# Fitting a minibinder to the exposed strands of a CheW-like domain

Exposed β-strands pose a mixed chemical problem. Their hydrophobic side chains sit among charges, amides and backbone groups that water already satisfies, so a binder has to cover the greasy patches while replacing the hydrogen bonds it displaces. Here, a 93-residue minibinder faced such a surface on a CheW-like domain-containing protein from Burkholderiales.

Target sequence: MTHHQAVAPASPASASYGRASAKEDALQYLTFLLGDEVFAMDIRSVREIIQHGAMTVVPLMPEFVRGVINLRGAVVPVIDLQSRFGRPVAQPGKKTCVIIFDVGPEGDRVELGLLVDAVSEVVDIAPSQIEPPPQFGTSIAREYIHGLGKVGASFIVILEPEKALNIDDMAALAAQGHRV

Starting binder: GARAALEAAGVRESESRGYLRALEQLEADPEVERVFLADLERFRAAALADPGPNPVRYARFLIETDDYSYDFLVRVDVDEGTFEILYARRERR

Predicted complex (target, then binder):
């Protein structure tokens, strides 16, 4: 039993005048592609990344709910963030995958999938390098954005994907799947 | 060393933070290295047994010792037969 246990991460100390002591948990972000744009999310919520495959379409759900998959007996809703942002649905390609992530209160979490065009890399972003989301002028609602993380000379949009979703609706959808 | 073991297992050598952090961590604890390499072979076997249309696969290895929790993210391209270590983190328990 050597590779599936999770342990709460401990932050290593940083030498930046006592402000960045908790940066280890907030510093590491998984980057991914939606179309040709790069986004990031907190890697702590990521449980696994699986190959894109067949989904069961759920009638009468919003279009951004692309379907559900069976993940080791659990029903996991899969979300198309491009559609949630009001953009055309990208066609799956060879690098398309699903990021499985957790949302909800500790001890009662729901697993969801994000359909992405590719996973890229994991980057370190110090909390001091994260700026608040812009007030207006983005095609993505501010409430879905944690911030803009500076990586080199560029900024990457860090998302909080659970904020783009009604968690109660997602939990109900997962519960409607049979647990046989 | 760990560098040679990773090369023998098919891990692409690189200057990436993920590779260098993994190398440092595996060099520090031979037991973690042994478990990591076993997990890597299990991942290779699983990826080859389920040949979908996407040749790129991912796995997350979580390895715990008495003192530390290790978290690795690995990608394989089954057409090339090579691994990339994207992420490696060690946390005190």
């Amino acid at each position: 039993m050597t590779h599936h246990q999770a342990v709460a991460p401990a932050s290593p100390a940083s030498a930046s005048y006592g402000r960045a002591s908790a940066k280890e948990d907030a510093l590491q972000y998984l980057t991914f592609l939606l179309g040709d744009e790069v986004f990031a999310m907190d890697i702590r919520s990521v449980r696994e990344i699986i190959q894109h495959g067949a989904m069961t379409v759920v009638p009468l759900m919003p279009e951004f709910v692309r379907g559900v998959i069976n993940l080791r007996g659990a029903v996991v809703p899969v979300i198309d963030l491009q559609s949630r942002f009001g953009r055309p649905v990208a066609q799956p390609g060879k690098k398309t995958c699903v990021i499985i992530f957790d949302v909800g209160p500790e001890g009662d979490r729901v697993e969801l999938g994000l359909l992405v065009d590719a996973v890229s890399e994991v980057v370190d972003i110090a909390p001091s390098q994260i700026e608040p989301p812009p007030q207006f002028g983005t095609s993505i609602a501010r409430e879905y954005i944690h911030g803009l993380g500076k990586v080199g000379a560029s900024f990457i949009v860090i998302l909080e994907p659970e904020k783009a979703l009604n968690i109660d609706d997602m939990a109900a959808l997962a519960a409607q799947g049979h647990r046989v | 060393g760990a560098r040679a073991a990773l090369e023998a297992a098919g891990v692409r050598e690189s200057e990436s933070r993920g590779y260098l952090r993994a190398l440092e961590q595996l060099e520090a604890d031979p037991e973690v290295e042994r478990v990591f390499l076993a997990d890597l072979e299990r991942f290779r076997a699983a990826a080859l047994a389920d040949p979908g249309p996407n040749p790129v696969r991912y796995a997350r290895f979580l390895i715990e010792t008495d003192d530390y929790s290790y978290d690795f993210l690995v990608r394989v391209d089954v057409d090339e037969g090579t691994f990339e270590i994207l992420y490696a983190r060690r946390e005190r328990r």

All structures and binding outcomes below were computed, and none was tested by experiment.

In the starting model, binder Tyr58 and Leu73 covered target Ile49, and Tyr58 also lay against Val119. Binder Tyr87 rested on target Gln28, Ile43 and Val122. Among the binder's arginines, Arg21 formed a salt bridge with target Asp124, Arg57 hydrogen-bonded to Gln51, and Arg60 and Arg75 bonded to the target's backbone. A binder loop carrying Asn54 met the target loop around Lys94.

Each candidate was built on the running best, and its substitutions were carried forward only if it took over that role.

## The binder's sheet

With L86K and Y87F, the predicted association with the target deteriorated sharply. In the binder's third strand, Leu86 had grazed target Ser120 and Val122, while Tyr87 had hydrogen-bonded to Gln28. Removing the tyrosine hydroxyl or placing a charge near valine could each have been costly, but the candidate had no reliable pose to inspect.

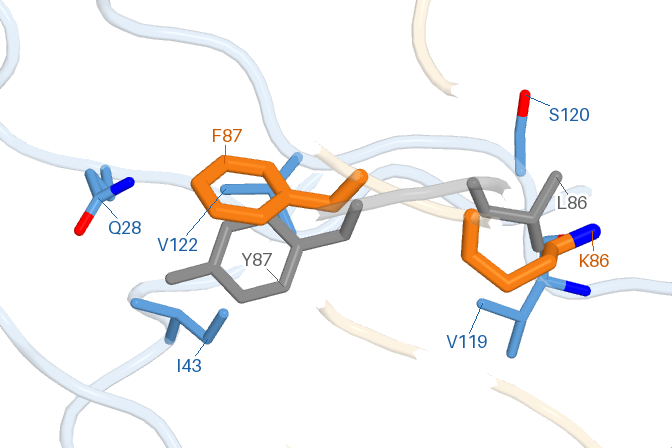
Y87F and L86K near target Gln28, Ile43, Ser120 and Val122, with old side chains in gray, new ones in orange and target residues in blue. In every panel, a dashed line is a polar contact in that particular model; a bond that most other predictions lack is treated as absent in the text.

According to the prediction, the R60D and E64I candidate bound worse than the running best. Both positions lay in the first strand, where Arg60 had bonded to the backbone of target Val46 and Glu64 had no lasting partner. Aspartate cannot donate a hydrogen bond as arginine does, a plausible cost, although this complex was also too uncertain to interpret.

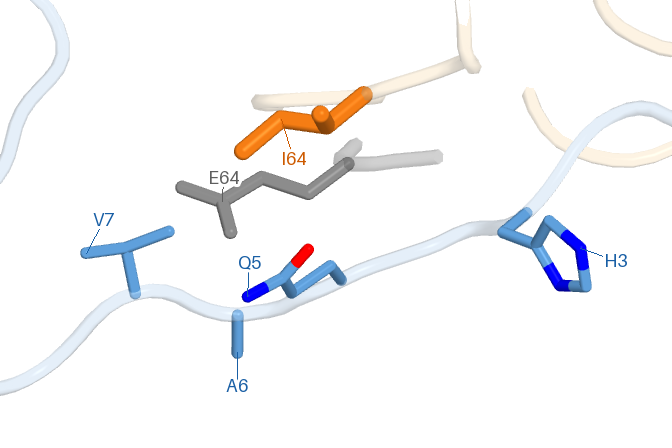
E64I, shown with target His3, Gln5, Ala6 and Val7.

Checked in silico, F61H with S69E looked like a wash. These positions, in the first and second strands, made no consistent target contact before or after. The binder shifted and its Asn54 stopped packing against target Lys94, with no evident net penalty. The starting design remained the running best.

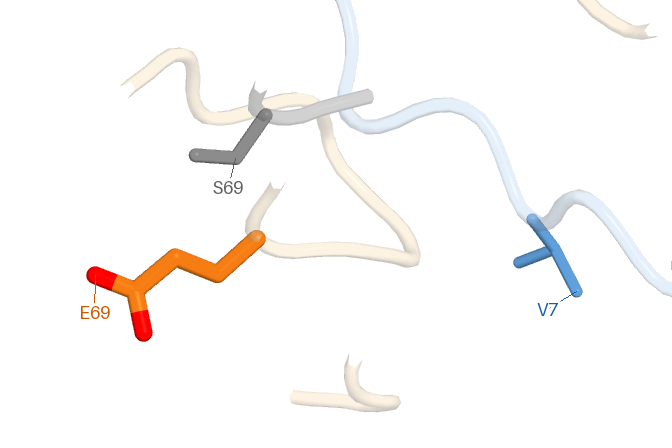
S69E, shown with target Val7.

## The second helix

It seemed from the model that the R17P and L20R candidate bound far more strongly, and it became the running best. In the second helix, Arg17 had only brushed target Asp124, whereas Pro17 settled against target Tyr17. Arg20 lightly touched the same tyrosine, where Leu20 had lacked a partner.

Proline rings often pack well on aromatic rings, which may have helped, but the substitutions came together and the whole binder moved. The backbone of its Asn54 gained a hydrogen bond to target Gln51, while bonds from Asn54 to target Thr96, and from Tyr87 and Arg89 to target Gln28, disappeared.

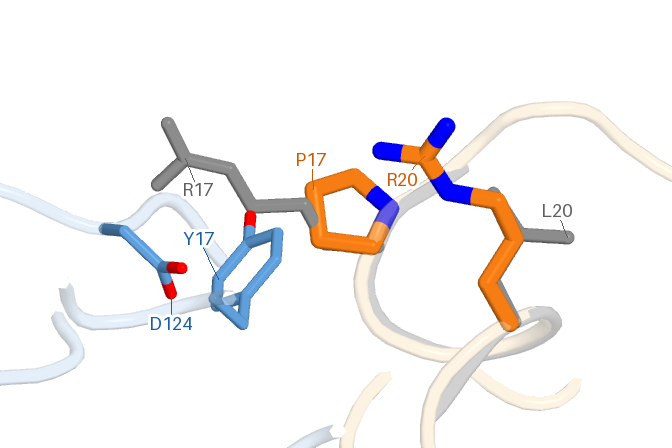
R17P and L20R with target Tyr17 and Asp124, the old binder overlaid on the new pose.

Next came P17L and R34K, and predicted affinity worsened greatly. Leu17 lay against target Asp124 instead of Tyr17, and the shifted binder lost the bond between its Asn54 backbone and target Gln51. Position 34, in the third helix, had no regular contact either way. Proline's compact, rigid ring may therefore have helped set the binding geometry.

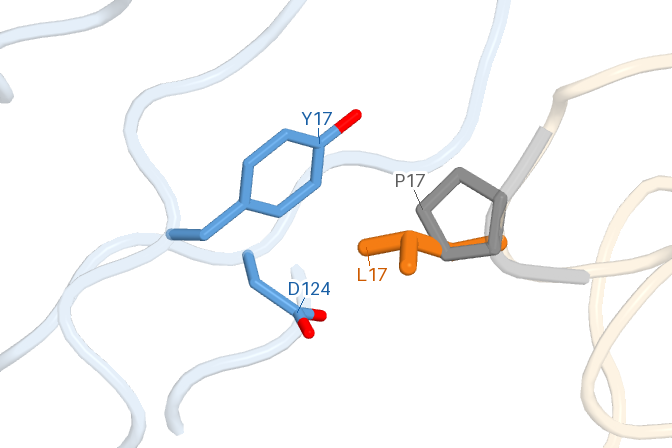
P17L with target Tyr17 and Asp124, the old binder overlaid on the new pose.

## The loop and its neighboring strands

Following D50S and L73I, the binder was predicted to bind far more weakly. Loop residue Asp50 had skimmed target Gln51, and serine lost that touch. In the second strand, Ile73 met target Ile43 where leucine had covered Ile49. The pose shifted, restoring the bond from binder Asn54 to the target Thr96 backbone. Isoleucine branches closer to the backbone and may have fitted poorly, though its effect was not isolated.

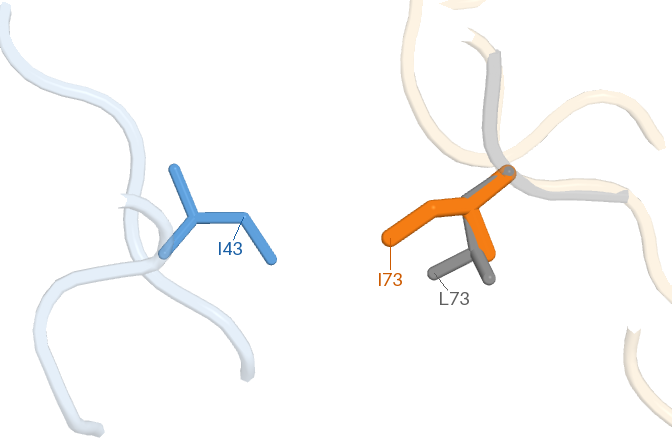
L73I with target Ile43, the old binder overlaid on the new pose.

With R42T and V56Y, the modeled association improved, giving a new running best. In the first strand, Val56 had scarcely reached target Gln51, but Tyr56 packed against Lys95. Binder Asn54 moved its hydrogen bond from the backbone of target Lys94 to that of Lys95, also packing against that residue, and Asp50 replaced it as the hydrogen-bond partner of Gln51.

An aromatic ring suits lysine's long hydrocarbon stem and positive tip. Tyr56 was thus the likelier contributor, since position 42 in the third helix had no stable contact before or after.

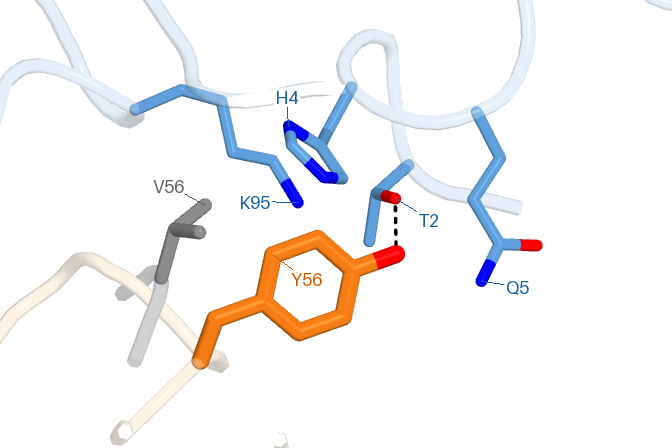
V56Y, shown with target Lys95, Thr2, His4 and Gln5.

According to the prediction, the P51S and N54L candidate bound much worse than the running best. Leu54 packed against target Gln51 and Lys94 but lacked asparagine's bond to the Lys95 backbone. Ser51 lost proline's faint contact with target Gln51, which now bonded to binder Arg57 instead of Asp50. Losing both an amide and a rigid proline may have unsettled the loop.

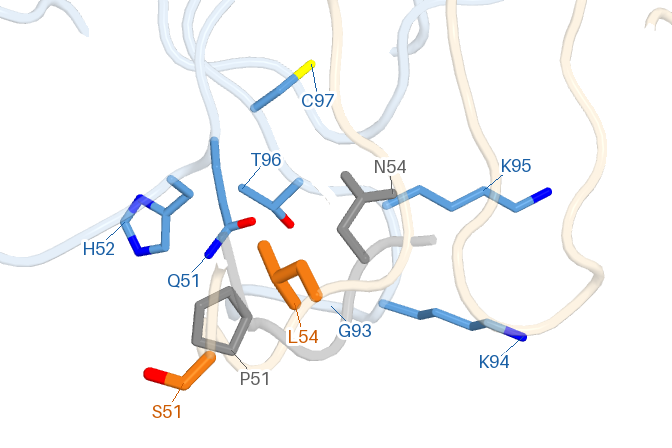
N54L and P51S near target Gln51, Lys94, Lys95 and Thr96.

Checked in silico, P53F with A88S looked like a major downgrade. Loop residue Pro53 had grazed target Lys94, and third-strand Ala88 had grazed Gln28. The candidate docked differently, with Phe53 brushing target Gln176 and Ser88 bonding to the backbone of target Pro59. These contacts did not reveal which substitution had disfavored the earlier arrangement.

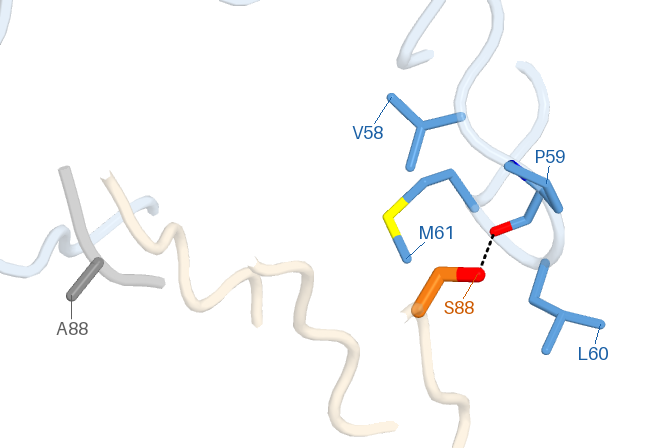
A88S with target Val58, Pro59, Leu60 and Met61, the old binder overlaid on the new pose.

It seemed from the model that the E15M and D50N candidate bound about as strongly as the running best, which stayed in place. Loop position 15 had no persistent partner in either form. Asn50 kept the hydrogen bond to target Gln51, suggesting that this contact did not require a negative charge.

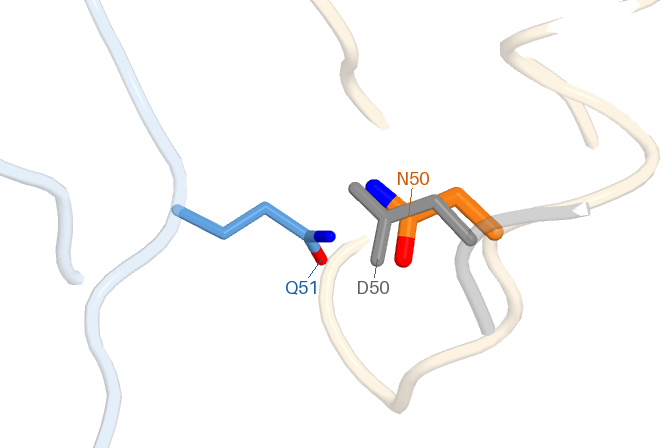
D50N beside target Gln51.

## Across the helix and sheet

Next came R20L and E84A, and computed affinity fell steeply. Neither helical position 20 nor third-strand position 84 held a steady contact in the running best or in the candidate. Yet the binder shifted, and its Arg75 lost the backbone bonds to target Val119 and Ser120. Pro17 also left target Asp124, which had become its packing partner in the running best. The effect appeared indirect, and local contacts did not explain it.

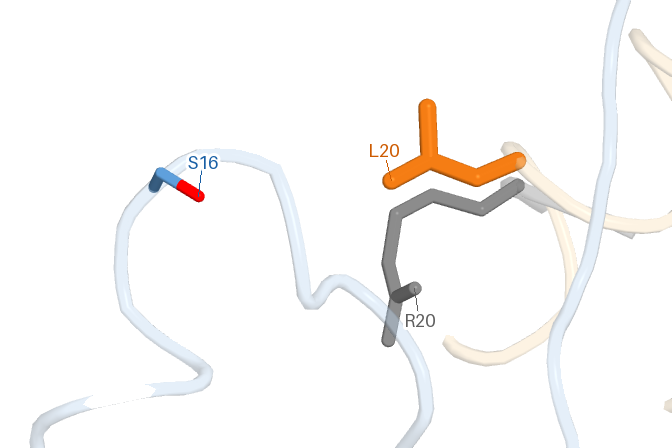
R20L, shown with target Ser16.

Following Y56I and Y87H, the binder was expected to bind much more weakly. His87 kept tyrosine's packing against target Gln28, Ile43 and Val122, but Ile56 gave up Lys95 for a glancing contact with Gln51. Binder Asn54 also let go of Lys95, bonding to the Lys94 backbone instead, and Arg60 approached the like-charged target Arg47. The lost contacts pointed toward position 56.

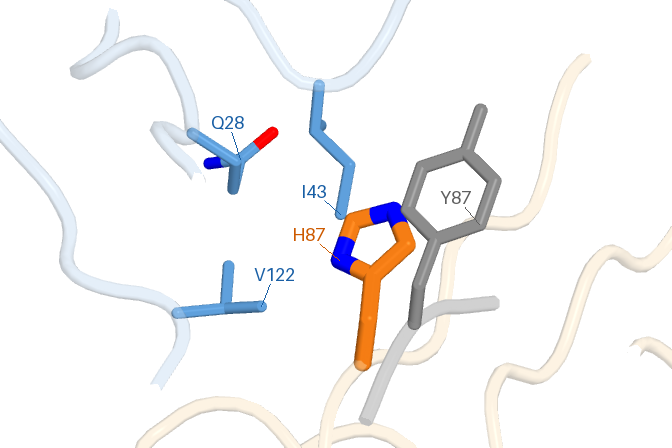
Y87H beside target Gln28, Ile43 and Val122.

With D50S and Y87H, the predicted association seemed to hold, and the running best was unchanged. Despite a shift in pose, Ser50 bonded to target Gln51 and His87 covered the same patch as tyrosine. Binder Arg60 again neared target Arg47. Since both histidine and that charge pairing were tolerated here, Y56I became the probable cause of the preceding loss. Serine's tolerance likewise cast suspicion on L73I earlier, though in a different background.

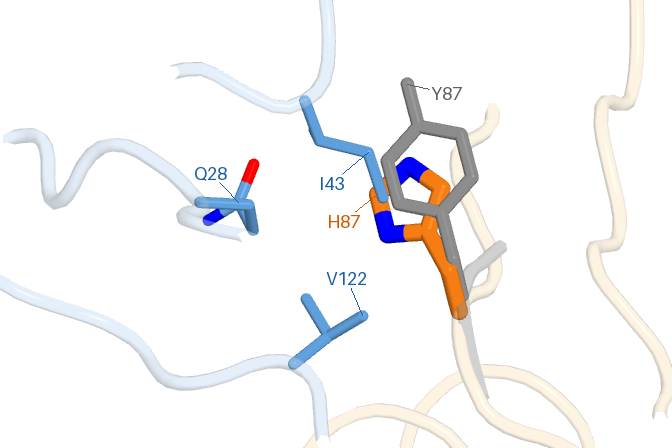
Y87H, shown with target Gln28, Ile43 and Val122.

According to the prediction, the R21K and D50L candidate bound far worse than the running best. In the second helix, Lys21 preserved the salt bridge to target Asp124, but Leu50 lost contact with Gln51 and the pose shifted. Leucine's side chain cannot hydrogen-bond as aspartate, asparagine and serine can. That offered the simplest explanation, although a cost from lysine could not be excluded.

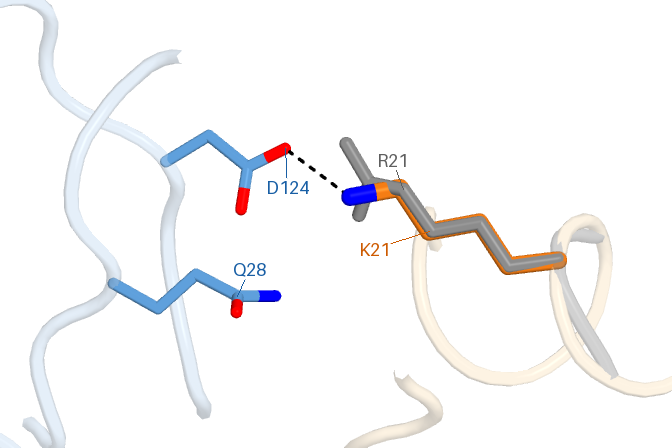
R21K with target Gln28 and Asp124, the old binder overlaid on the new pose.

Checked in silico, Y56F with Y87K looked like a large downgrade. Phe56 still lay against target Lys95, whereas Lys87 kept only Ile43 of tyrosine's partners. As the binder moved, its Asp50 and Arg57 lost their contacts with target Gln51. A flexible, charged chain was probably a poor replacement for the ring at 87, but the missing hydroxyl at 56 may also have mattered.

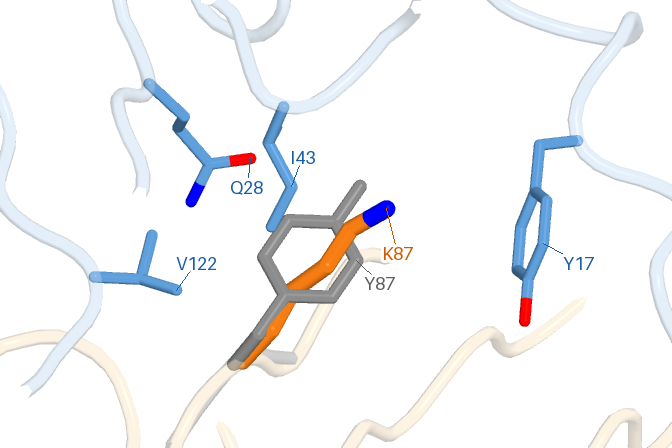
Y87K with target Tyr17, Gln28, Ile43 and Val122, the old binder overlaid on the new pose.

## The whole interface

The best design overall carried R17P, L20R, R42T and V56Y. Its interface was modeled with confidence, and it was predicted to bind far better than the start.

Final binder: GARAALEAAGVRESESPGYRRALEQLEADPEVERVFLADLETFRAAALADPGPNPYRYARFLIETDDYSYDFLVRVDVDEGTFEILYARRERR

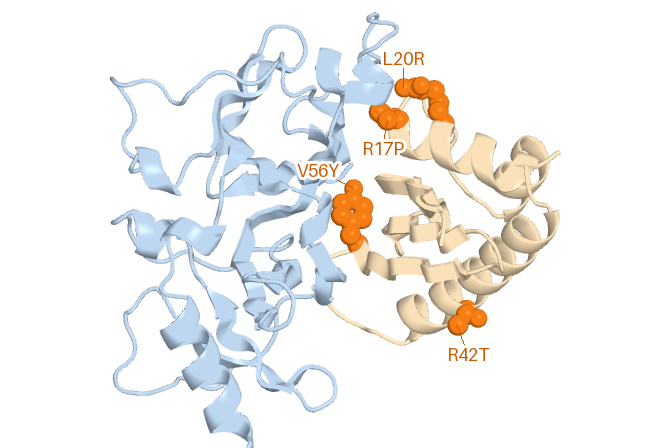
The final complex, with the target in pale blue, the binder in pale orange and side chains that differ from the start as orange spheres.

The predictions favored rings on the binder's sheet: Tyr58 over target Ile49 and Val119, Tyr56 against Lys95, and tyrosine or histidine at 87 over Gln28, Ile43 and Val122. Around these, they favored a small polar residue at 50 for target Gln51, Asn54 for the Lys95 backbone, and Pro17 together with Arg20. The best model also retained Arg21 opposite target Asp124, with Arg60 and Arg75 bonding to the target's backbone.

Because substitutions came in pairs, individual warnings remained inferences. The predictions argued against leucine at 17, 20, 50 or 54, isoleucine at 56 or 73, aspartate at 60 and lysine at 87. Above all, they favored keeping polar side chains where the target offered hydrogen bonds.